# Mutants of a minibinder directed at a bacterial CRM domain-containing protein

The target was a bacterial CRM domain-containing protein.

Target sequence: MSDALTSAQTRKLKAIAQRLDASIKIGKNGLTDGFLKEVDDALKRDELVKVRFVEFKEEKKELAPKIAEQTQSHLVTRVGHVAVYYREKPDPAKRNIKE

Starting binder sequence: DSKQVADKNIIDDGKEYRVEVFQIPQKDGSVKFLILVGLIEDGKYKPFALLLVLAKSKKKAEERLELVRKLANQEISLEEFLKISEKNFEILN

Predicted structure:
């Protein structure tokens, strides 16, 4: 797991996240292998992903960090029923999101 | 204010599981328990079960905590723990 995000990194990632149209939904089955793989794939592709709590809205505070743990990503923010995750690509030359 | 009341790996029927339990107080004084169980294979977590159990009284919440302790100490099996949760109709959708 990489180092914690700085305040500047967090602000930049929040701004980018506001423009994301697509989200991955967590439904009644919760944190399934399929859901976690979908999040992992989106992080590998885009480095930044929105997860929308269609179910478990009242448990988001507990589940959002679990998703970060299981996808080895940073939880950038939680707003309303959405959590935003970031994981930079290992190869700096291939990163979508630059400093 | 939720509180994580368990985070423990157990061995049940030769398989390793990670059990995580959160205690989530409700506005009406009841307590919701969020229970996450994952199967650990080759060091990797595979989701196995997710349960929400509502304890409508302090006595019921204490009984749930005791069941969690018994599971963590392997005094009851994972199967038995899950069956008790289902039979008691304390689970909310």
């Amino acid at each position: 797991m990489s180092d914690a995000l700085t305040s500047a990194q967090t602000r930049k990632l929040k701004a980018i996240a506001q423009r994301l149209d697509a989200s991955i939904k967590i439904g009644k089955n919760g944190l399934t292998d399929g859901f976690l793989k979908e999040v992992d794939d989106a992080l590998k592709r885009d480095e930044l992903v929105k997860v929308r709590f269609v179910e478990f809205k009242e448990e988001k505070k507990e589940l959002a960090p679990k998703i970060a743990e299981q996808t080895q990503s940073h939880l950038v923010t939680r707003v309303g029923h959405v959590a935003v995750y970031y994981r930079e690509k290992p190869d700096p030359a291939k990163r979508n999101i630059k400093e | 204010d939720s509180k994580q009341v368990a985070d423990k790996n157990i061995i049940d029927d030769g398989k390793e599981y990670r059990v995580e339990v959160f205690q989530i107080p409700q506005k009406d004084g009841s307590v919701k328990f969020l229970i996450l169980v994952g199967l650990i294979e080759d060091g990797k977590y595979k989701p196995f079960a997710l349960l929400l159990v509502l304890a409508k009284s302090k006595k019921k919440a204490e009984e749930r905590l005791e069941l969690v302790r018994k599971l963590a100490n392997q005094e009851i099996s994972l199967e038995e723990f899950l069956k008790i949760s289902e039979k008691n109709f304390e689970i909310l959708n």

All structures and outcomes described here were computed, not measured, and real binding may differ.

## 1. Positions 20, 26, 46 and 47

The starting binder, the first template, received threonine in place of Glu20 and of Gln26, glutamate in place of Lys46 and methionine in place of Pro47. Set against the template, this mutant was predicted to be a weaker binder and was dropped. Glu20, on strand 2, had formed a salt bridge with target Lys66, and Pro47, on strand 4, had rested against target Leu31, Thr32 and Leu36. The mutant could not be placed reliably on the target, so the cause remained unknown.

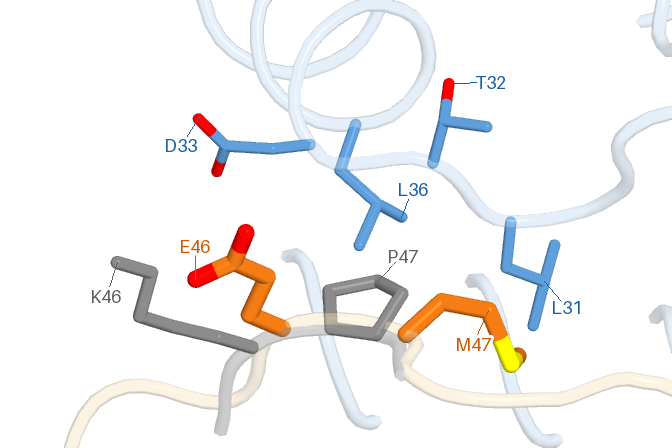
Methionine in place of Pro47 and glutamate in place of Lys46 (old side chains gray, new orange), with target Leu31, Thr32, Asp33 and Leu36 (blue). Here and below, any dashes link polar atoms that lie close in one sampled model; the text goes by what most predictions agree on, which may be fewer bonds.

## 2. Position 36

Phenylalanine in place of the binder's Leu36, on strand 3, was a predicted regression from the template, which was retained. The ring kept leucine's contacts with target Leu63 and Lys66 and also reached Leu31, but binder Pro47 lost touch with target Thr32. The bulky, rigid side chain may have disturbed the neighboring packing.

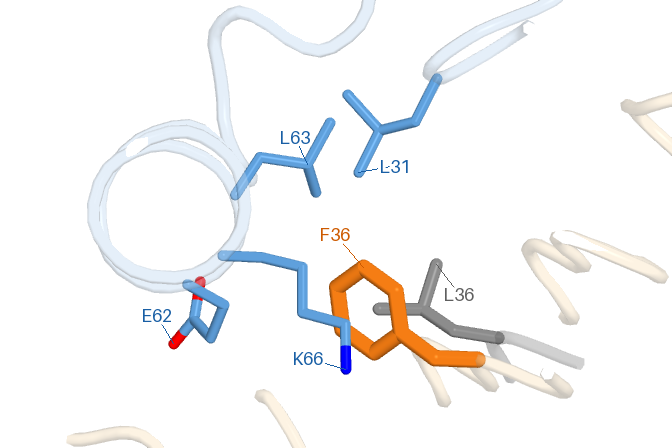
Phenylalanine in place of binder Leu36, with target Leu31, Glu62, Leu63 and Lys66.

## 3. Positions 22 and 32

The binder with methionine in place of Phe22 and arginine in place of Lys32 was expected to bind less avidly than the template and was set aside. Phe22 had lain against target Glu62, while Lys32 had paired with target Glu58 and Glu59. Although the mutations preserved hydrophobicity and charge, respectively, no dependable model of the complex emerged to explain the loss.

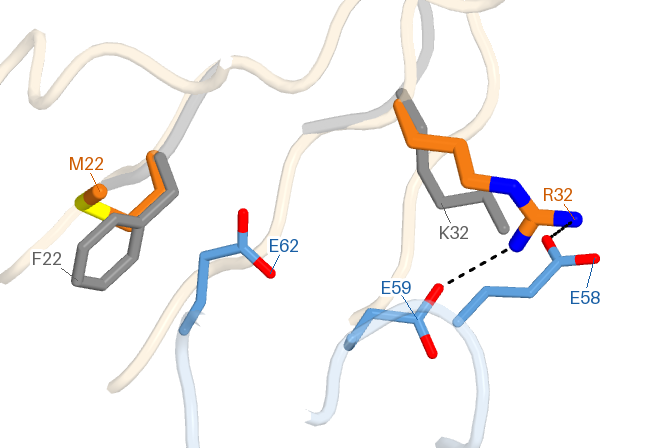
Arginine in place of Lys32 and methionine in place of Phe22, with target Glu58, Glu59 and Glu62.

## 4. Positions 47, 50, 64 and 82

This mutant carried leucine in place of Pro47, methionine in place of Leu50, phenylalanine in place of Arg64 and lysine in place of Leu82. The prediction marked it as affinity-enhancing, and it became the template. On strand 4, Leu47 kept the contact with target Leu31 and engaged target Gln70 through packing and a backbone hydrogen bond. Leu50 had met only target Phe56, whereas the longer, flexible Met50 also reached Gly30, Leu31 and Leu63.

Binder Asn93 settled against target Phe56, and binder Tyr45 gained a backbone hydrogen bond to target Gln70, although binder Arg18 lost its salt bridge to target Glu69. The helical positions 64 and 82 made no lasting contact, so the strand mutations were the likelier contributors, but neither was tested alone.

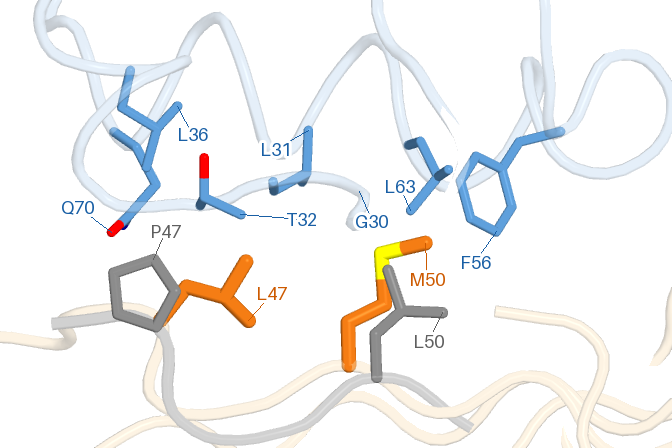
Methionine in place of Leu50 and leucine in place of Pro47, with target Gly30, Leu31, Phe56, Leu63 and Gln70.

## 5. Position 24

Tyrosine in place of Ile24, on strand 2, was computed to be a strongly affinity-enhancing change and was carried forward. Isoleucine had touched target Glu59. Tyrosine spread across target Glu58, Glu59 and Glu62 and hydrogen-bonded to Glu62, while binder Gln26 gained a hydrogen bond to Glu58. This acidic helix probably suited a ring that could cover the glutamates' methylene groups while offering a hydroxyl to a carboxylate.

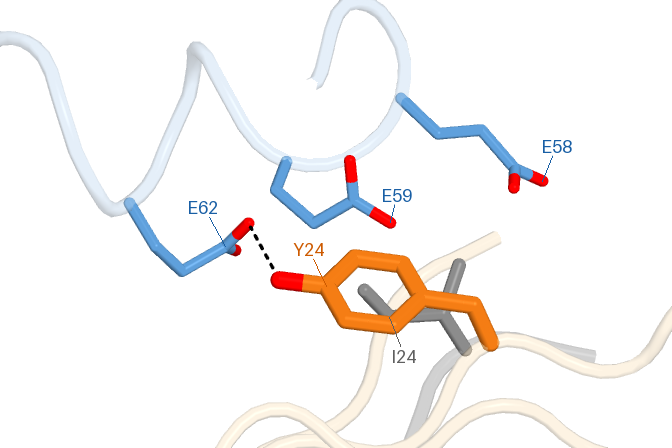
Tyrosine in place of Ile24, with target Glu58, Glu59 and Glu62.

## 6. Position 93

The mutant with aspartate in place of Asn93 was a weaker predicted binder than the template and was not kept. The C-terminal asparagine had leaned on target Phe56, whereas aspartate only grazed target Lys28 and Glu55. A negative charge was plausibly less welcome beside an aromatic ring and a glutamate.

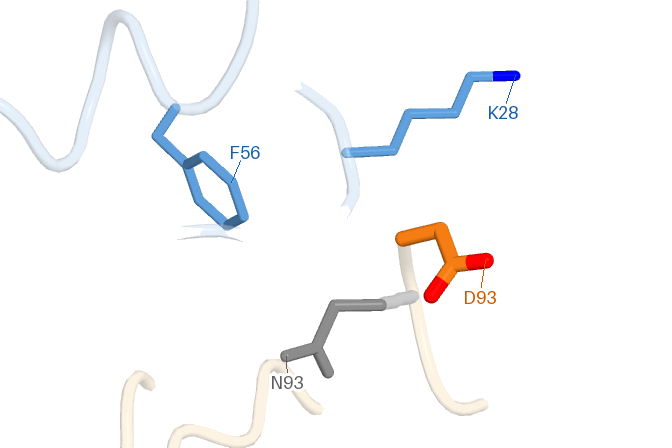
Aspartate in place of Asn93, with target Lys28 and Phe56.

## 7. Positions 24 and 47

Phenylalanine in place of Tyr24, with glutamine in place of Leu47, gave a large predicted regression, and the template stood. Phe24 covered the same target glutamates but could not hydrogen-bond to Glu62. Gln47 gave up target Leu31 and Gln70 and merely brushed Asp33, and binder Met50 also lost target Leu31. The missing hydroxyl, the thinner hydrophobic packing or both could have been responsible.

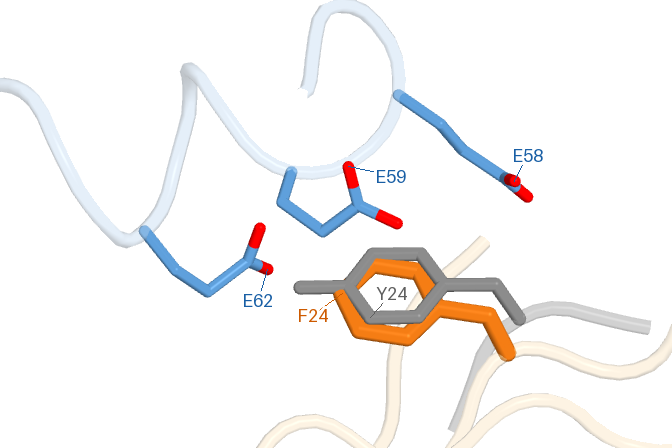
Phenylalanine in place of Tyr24, with target Glu58, Glu59 and Glu62.

## 8. Positions 22, 36, 45 and 46

The binder with lysine in place of Phe22, arginine in place of Leu36, serine in place of Tyr45 and leucine in place of Lys46 was expected to bind far less avidly and was discarded. In the template, Phe22 had contacted target Glu62, Leu36 had met target Leu63 and Lys66, and Tyr45 had lain along target Lys66, Glu69 and Gln70. Arginine may have been ill suited to facing a leucine and a lysine, but the mutant's binding geometry was too uncertain to tell.

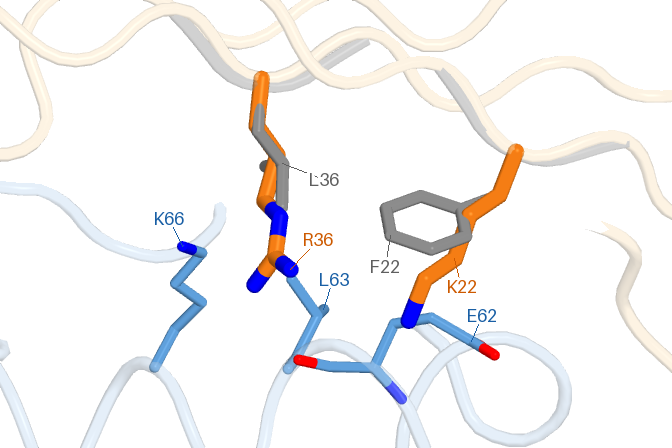
Arginine in place of binder Leu36 and lysine in place of Phe22, overlaid on the template's pose, with target Glu62, Leu63 and Lys66.

## 9. Positions 45 and 49

Valine in place of Tyr45 and methionine in place of Ala49, both on strand 4, were together predicted to enhance affinity, and the mutant became the template. Val45 kept the backbone hydrogen bond to target Gln70 but shed tyrosine's packing against Lys66, Glu69 and Gln70. Binder Leu36 also lost target Lys66, and position 49 had no stable contact before or after. The contacts therefore did not explain the gain.

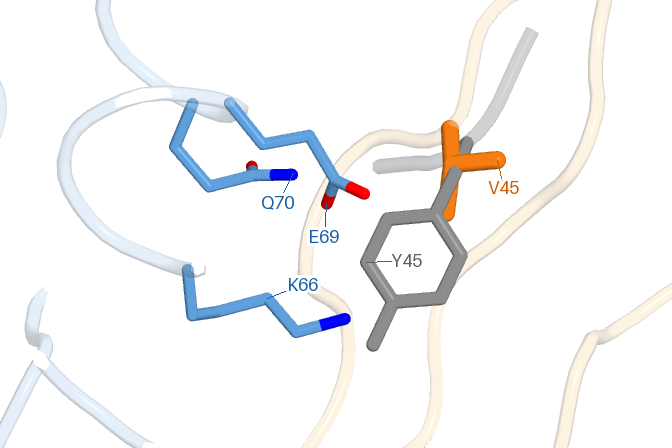
Valine in place of Tyr45, with target Lys66, Glu69 and Gln70.

## 10. Positions 1 and 45

Asparagine in place of Asp1, with leucine in place of Val45, was an affinity-neutral change in the modelled complex, so the template was kept. Neither residue at position 1 engaged the target steadily. Leu45 preserved the backbone hydrogen bond to target Gln70 and added packing against Glu69, apparently to little benefit.

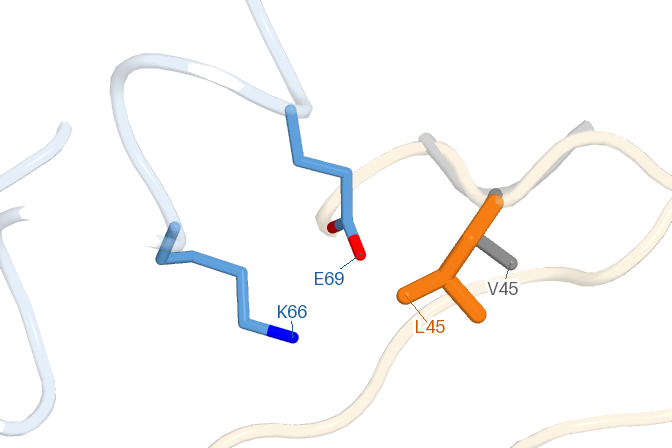
Leucine in place of Val45, with target Lys66 and Glu69.

## 11. Positions 25, 32, 46 and 92

This mutant had asparagine in place of Pro25 and of Lys46, arginine in place of Lys32 and isoleucine in place of Leu92. It was predicted to be a weaker binder than the template and was dropped. Arg32 maintained the salt bridges to target Glu58 and Glu59, but Asn46 could not replace lysine's pairing with target Asp33. Positions 25 and 92 lost only marginal contacts, making the broken ion pair a plausible, though unisolated, cause.

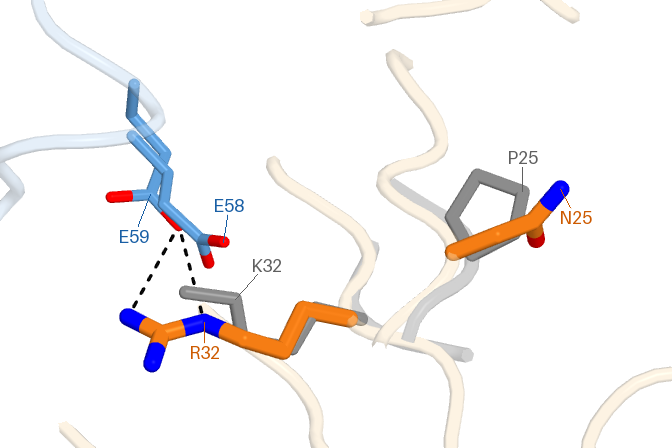
Arginine in place of Lys32 and asparagine in place of Pro25, with target Glu58 and Glu59.

## 12. Positions 24, 45, 50 and 52

Phenylalanine in place of Tyr24 and of Val45, isoleucine in place of Met50 and arginine in place of Leu52 produced a large computed regression and were not adopted. Phe24 again lacked the hydrogen bond to target Glu62, and the shorter, branched Ile50 no longer reached target Gly30 or Leu63. Binder Leu34 also lost target Leu63, and binder Lys46 lost target Asp33. New salt bridges from Arg52 to target Glu55 and Glu59, and packing of Phe45 against target Lys66 and Glu69, evidently did not compensate.

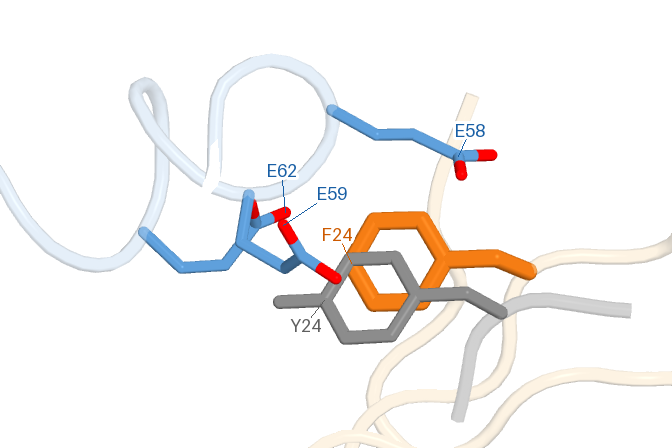
Phenylalanine in place of Tyr24, with target Glu58, Glu59 and Glu62.

## 13. Positions 25, 26, 32 and 52

With glycine in place of Pro25, asparagine in place of Gln26, threonine in place of Lys32 and phenylalanine in place of Leu52, the binder was expected to bind much less avidly, and the template stood. Phe52 contacted target Phe56 and Glu59, as leucine had. However, position 32 lost its salt bridges to target Glu58 and Glu59, and position 26 its hydrogen bond to Glu58. The binder moved, and its Tyr24 slipped off Glu58, suggesting a loosened hold on the acidic helix.

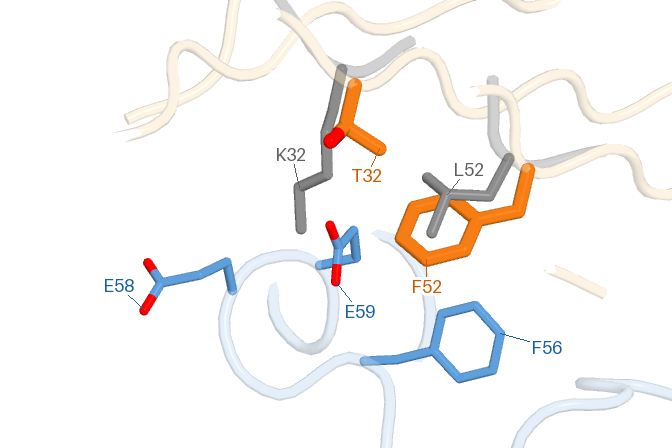
Phenylalanine in place of Leu52 and threonine in place of Lys32, with target Phe56, Glu58 and Glu59.

## 14. Position 36

Methionine in place of the binder's Leu36 was predicted to be affinity-neutral and was not carried forward. The side chain traded target Leu63 for Lys66, while binder Leu34 and Asn93 lost contact with target Glu59 and Phe56, respectively. A flexible hydrophobic chain seemed easier to accommodate here than phenylalanine had been.

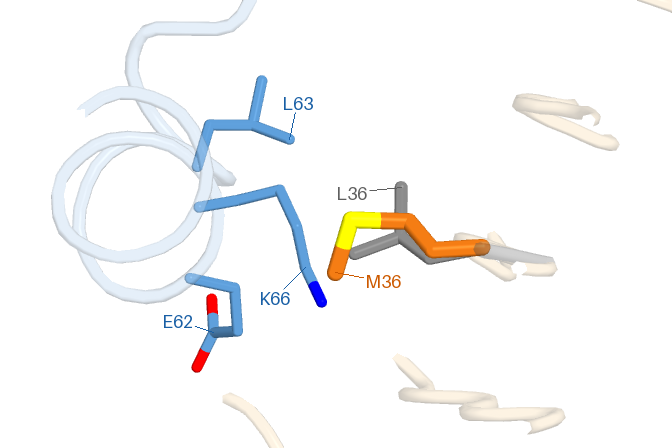
Methionine in place of binder Leu36, with target Glu62, Leu63 and Lys66.

## 15. Position 25

Isoleucine in place of Pro25, on strand 2, was computed to be an affinity-neutral change, leaving the template as it was. Proline had only skimmed target Glu58, and isoleucine made no persistent contact, consistent with a position at the margin of the interface.

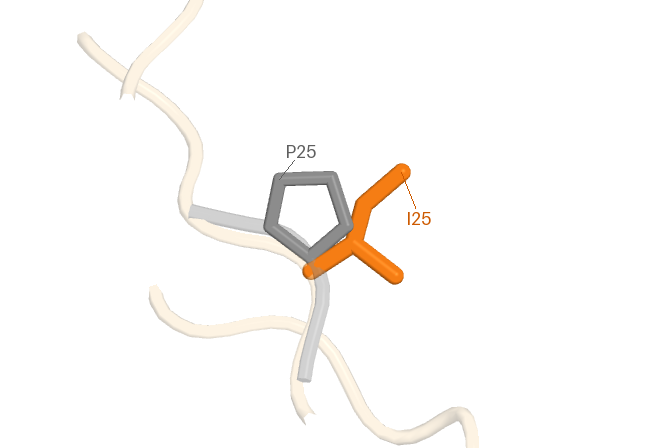
Isoleucine in place of Pro25, with no target residue near enough to be drawn.

## 16. Position 32

Set against the template, the mutant with glutamine in place of Lys32 was a far weaker predicted binder and was discarded. The salt bridges from strand 3 to target Glu58 and Glu59 dwindled to glancing contacts, the binder shifted, and its Lys46 parted from target Asp33. Because glutamine is long and polar but uncharged, this single mutation pointed to the positive charge as an anchor.

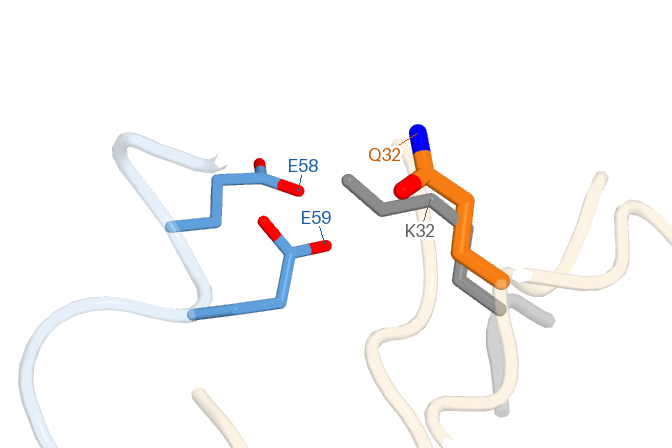
Glutamine in place of Lys32, with target Glu58 and Glu59.

## 17. Positions 32, 47, 50 and 92

Arginine in place of Lys32, asparagine in place of Leu47, tyrosine in place of Met50 and aspartate in place of Leu92 gave a large predicted regression, and the template was retained. Arg32 kept the salt bridges, and position 92 lost only a faint contact. Asn47, however, withdrew from target Leu31 and scarcely reached Gln70. Tyr50 hydrogen-bonded to the backbone of target Asn29 and still met Gly30, but left Leu31, Phe56 and Leu63. Uncovering this hydrophobic patch probably outweighed the new bond.

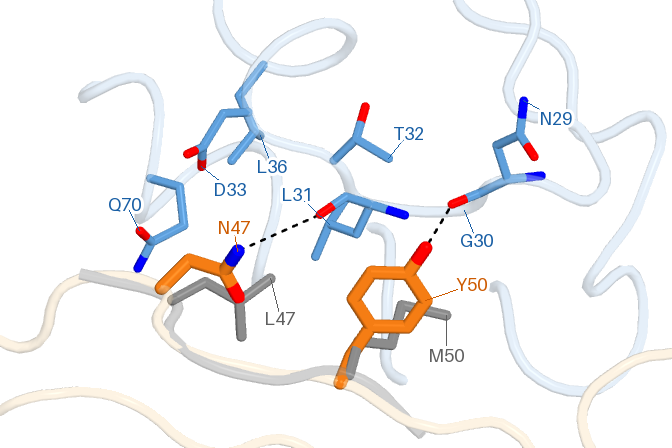
Tyrosine in place of Met50 and asparagine in place of Leu47, with target Asn29, Gly30, Leu31, Asp33 and Gln70.

## 18. Positions 2 and 22

The binder with arginine in place of Ser2 and asparagine in place of Phe22 was expected to bind about as avidly as the template, which was kept. On strand 1, serine's hydrogen bond to target Glu62 gave way to a salt bridge, while Asn22 lost most of phenylalanine's contact with the same glutamate. The effects may have cancelled, or both may have been small.

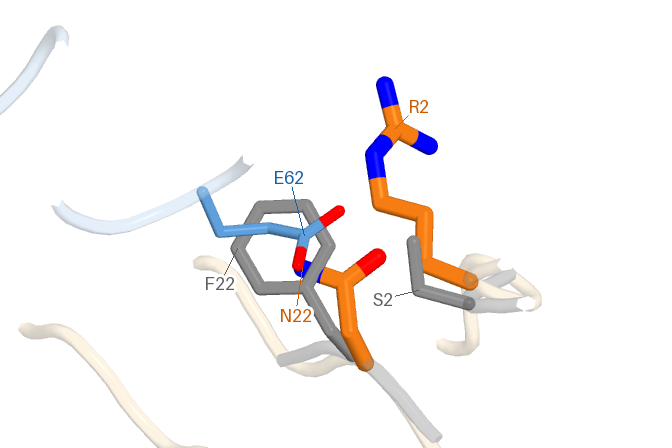
Arginine in place of Ser2 and asparagine in place of Phe22, with target Glu62.

## Final design and preferences of the target

The best design was mutant 9: DSKQVADKNIIDDGKEYRVEVFQYPQKDGSVKFLILVGLIEDGKVKLFMMLLVLAKSKKKAEEFLELVRKLANQEISLEEFKKISEKNFEILN

It combined Tyr24, Val45, Leu47, Met49, Met50, Phe64 and Lys82. It was predicted to bind far better than the starting binder, and its interface was modelled with confidence.

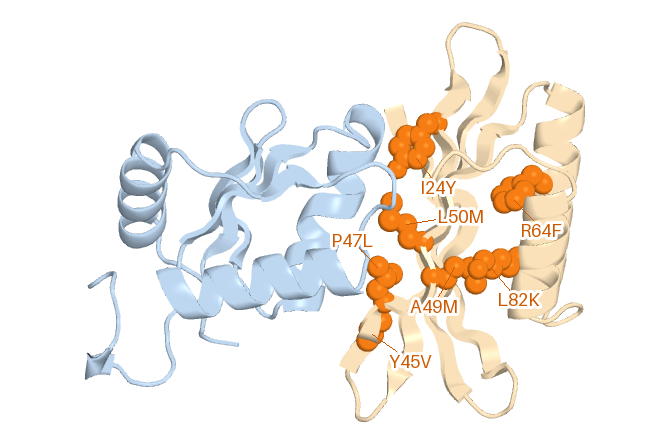
The final complex, with the target pale blue, the binder pale orange and side chains that differ from the start as orange spheres.

The predictions favored a binder that answered the target's acidic helix, at Glu58, Glu59 and Glu62, with positive charge and hydrogen-bond donors. Lysine at position 32 and tyrosine at position 24 had the clearest support, each from a single mutation, and binder Gln26 and Ser2 added hydrogen bonds. Over target Leu31, Phe56 and Leu63, the predictions favored nonpolar, nonaromatic side chains: leucine at 47 and methionine at 50, both judged only in combination, and leucine or methionine at 36, alongside binder Leu34 and Leu52. Around these lay backbone hydrogen bonds from positions 45 and 47 to target Gln70, and salt bridges from binder Glu20 and Lys46 to target Lys66 and Asp33, respectively.

The predictions disfavored an uncharged residue at binder position 32, phenylalanine at 36 and aspartate at 93. Mutants with phenylalanine at 24, a polar amide at 47, or isoleucine or tyrosine at 50 all fared much worse, though each carried other mutations. Arginine at 32 could keep the salt bridges but appeared only in weaker predicted binders, leaving lysine the better-supported choice.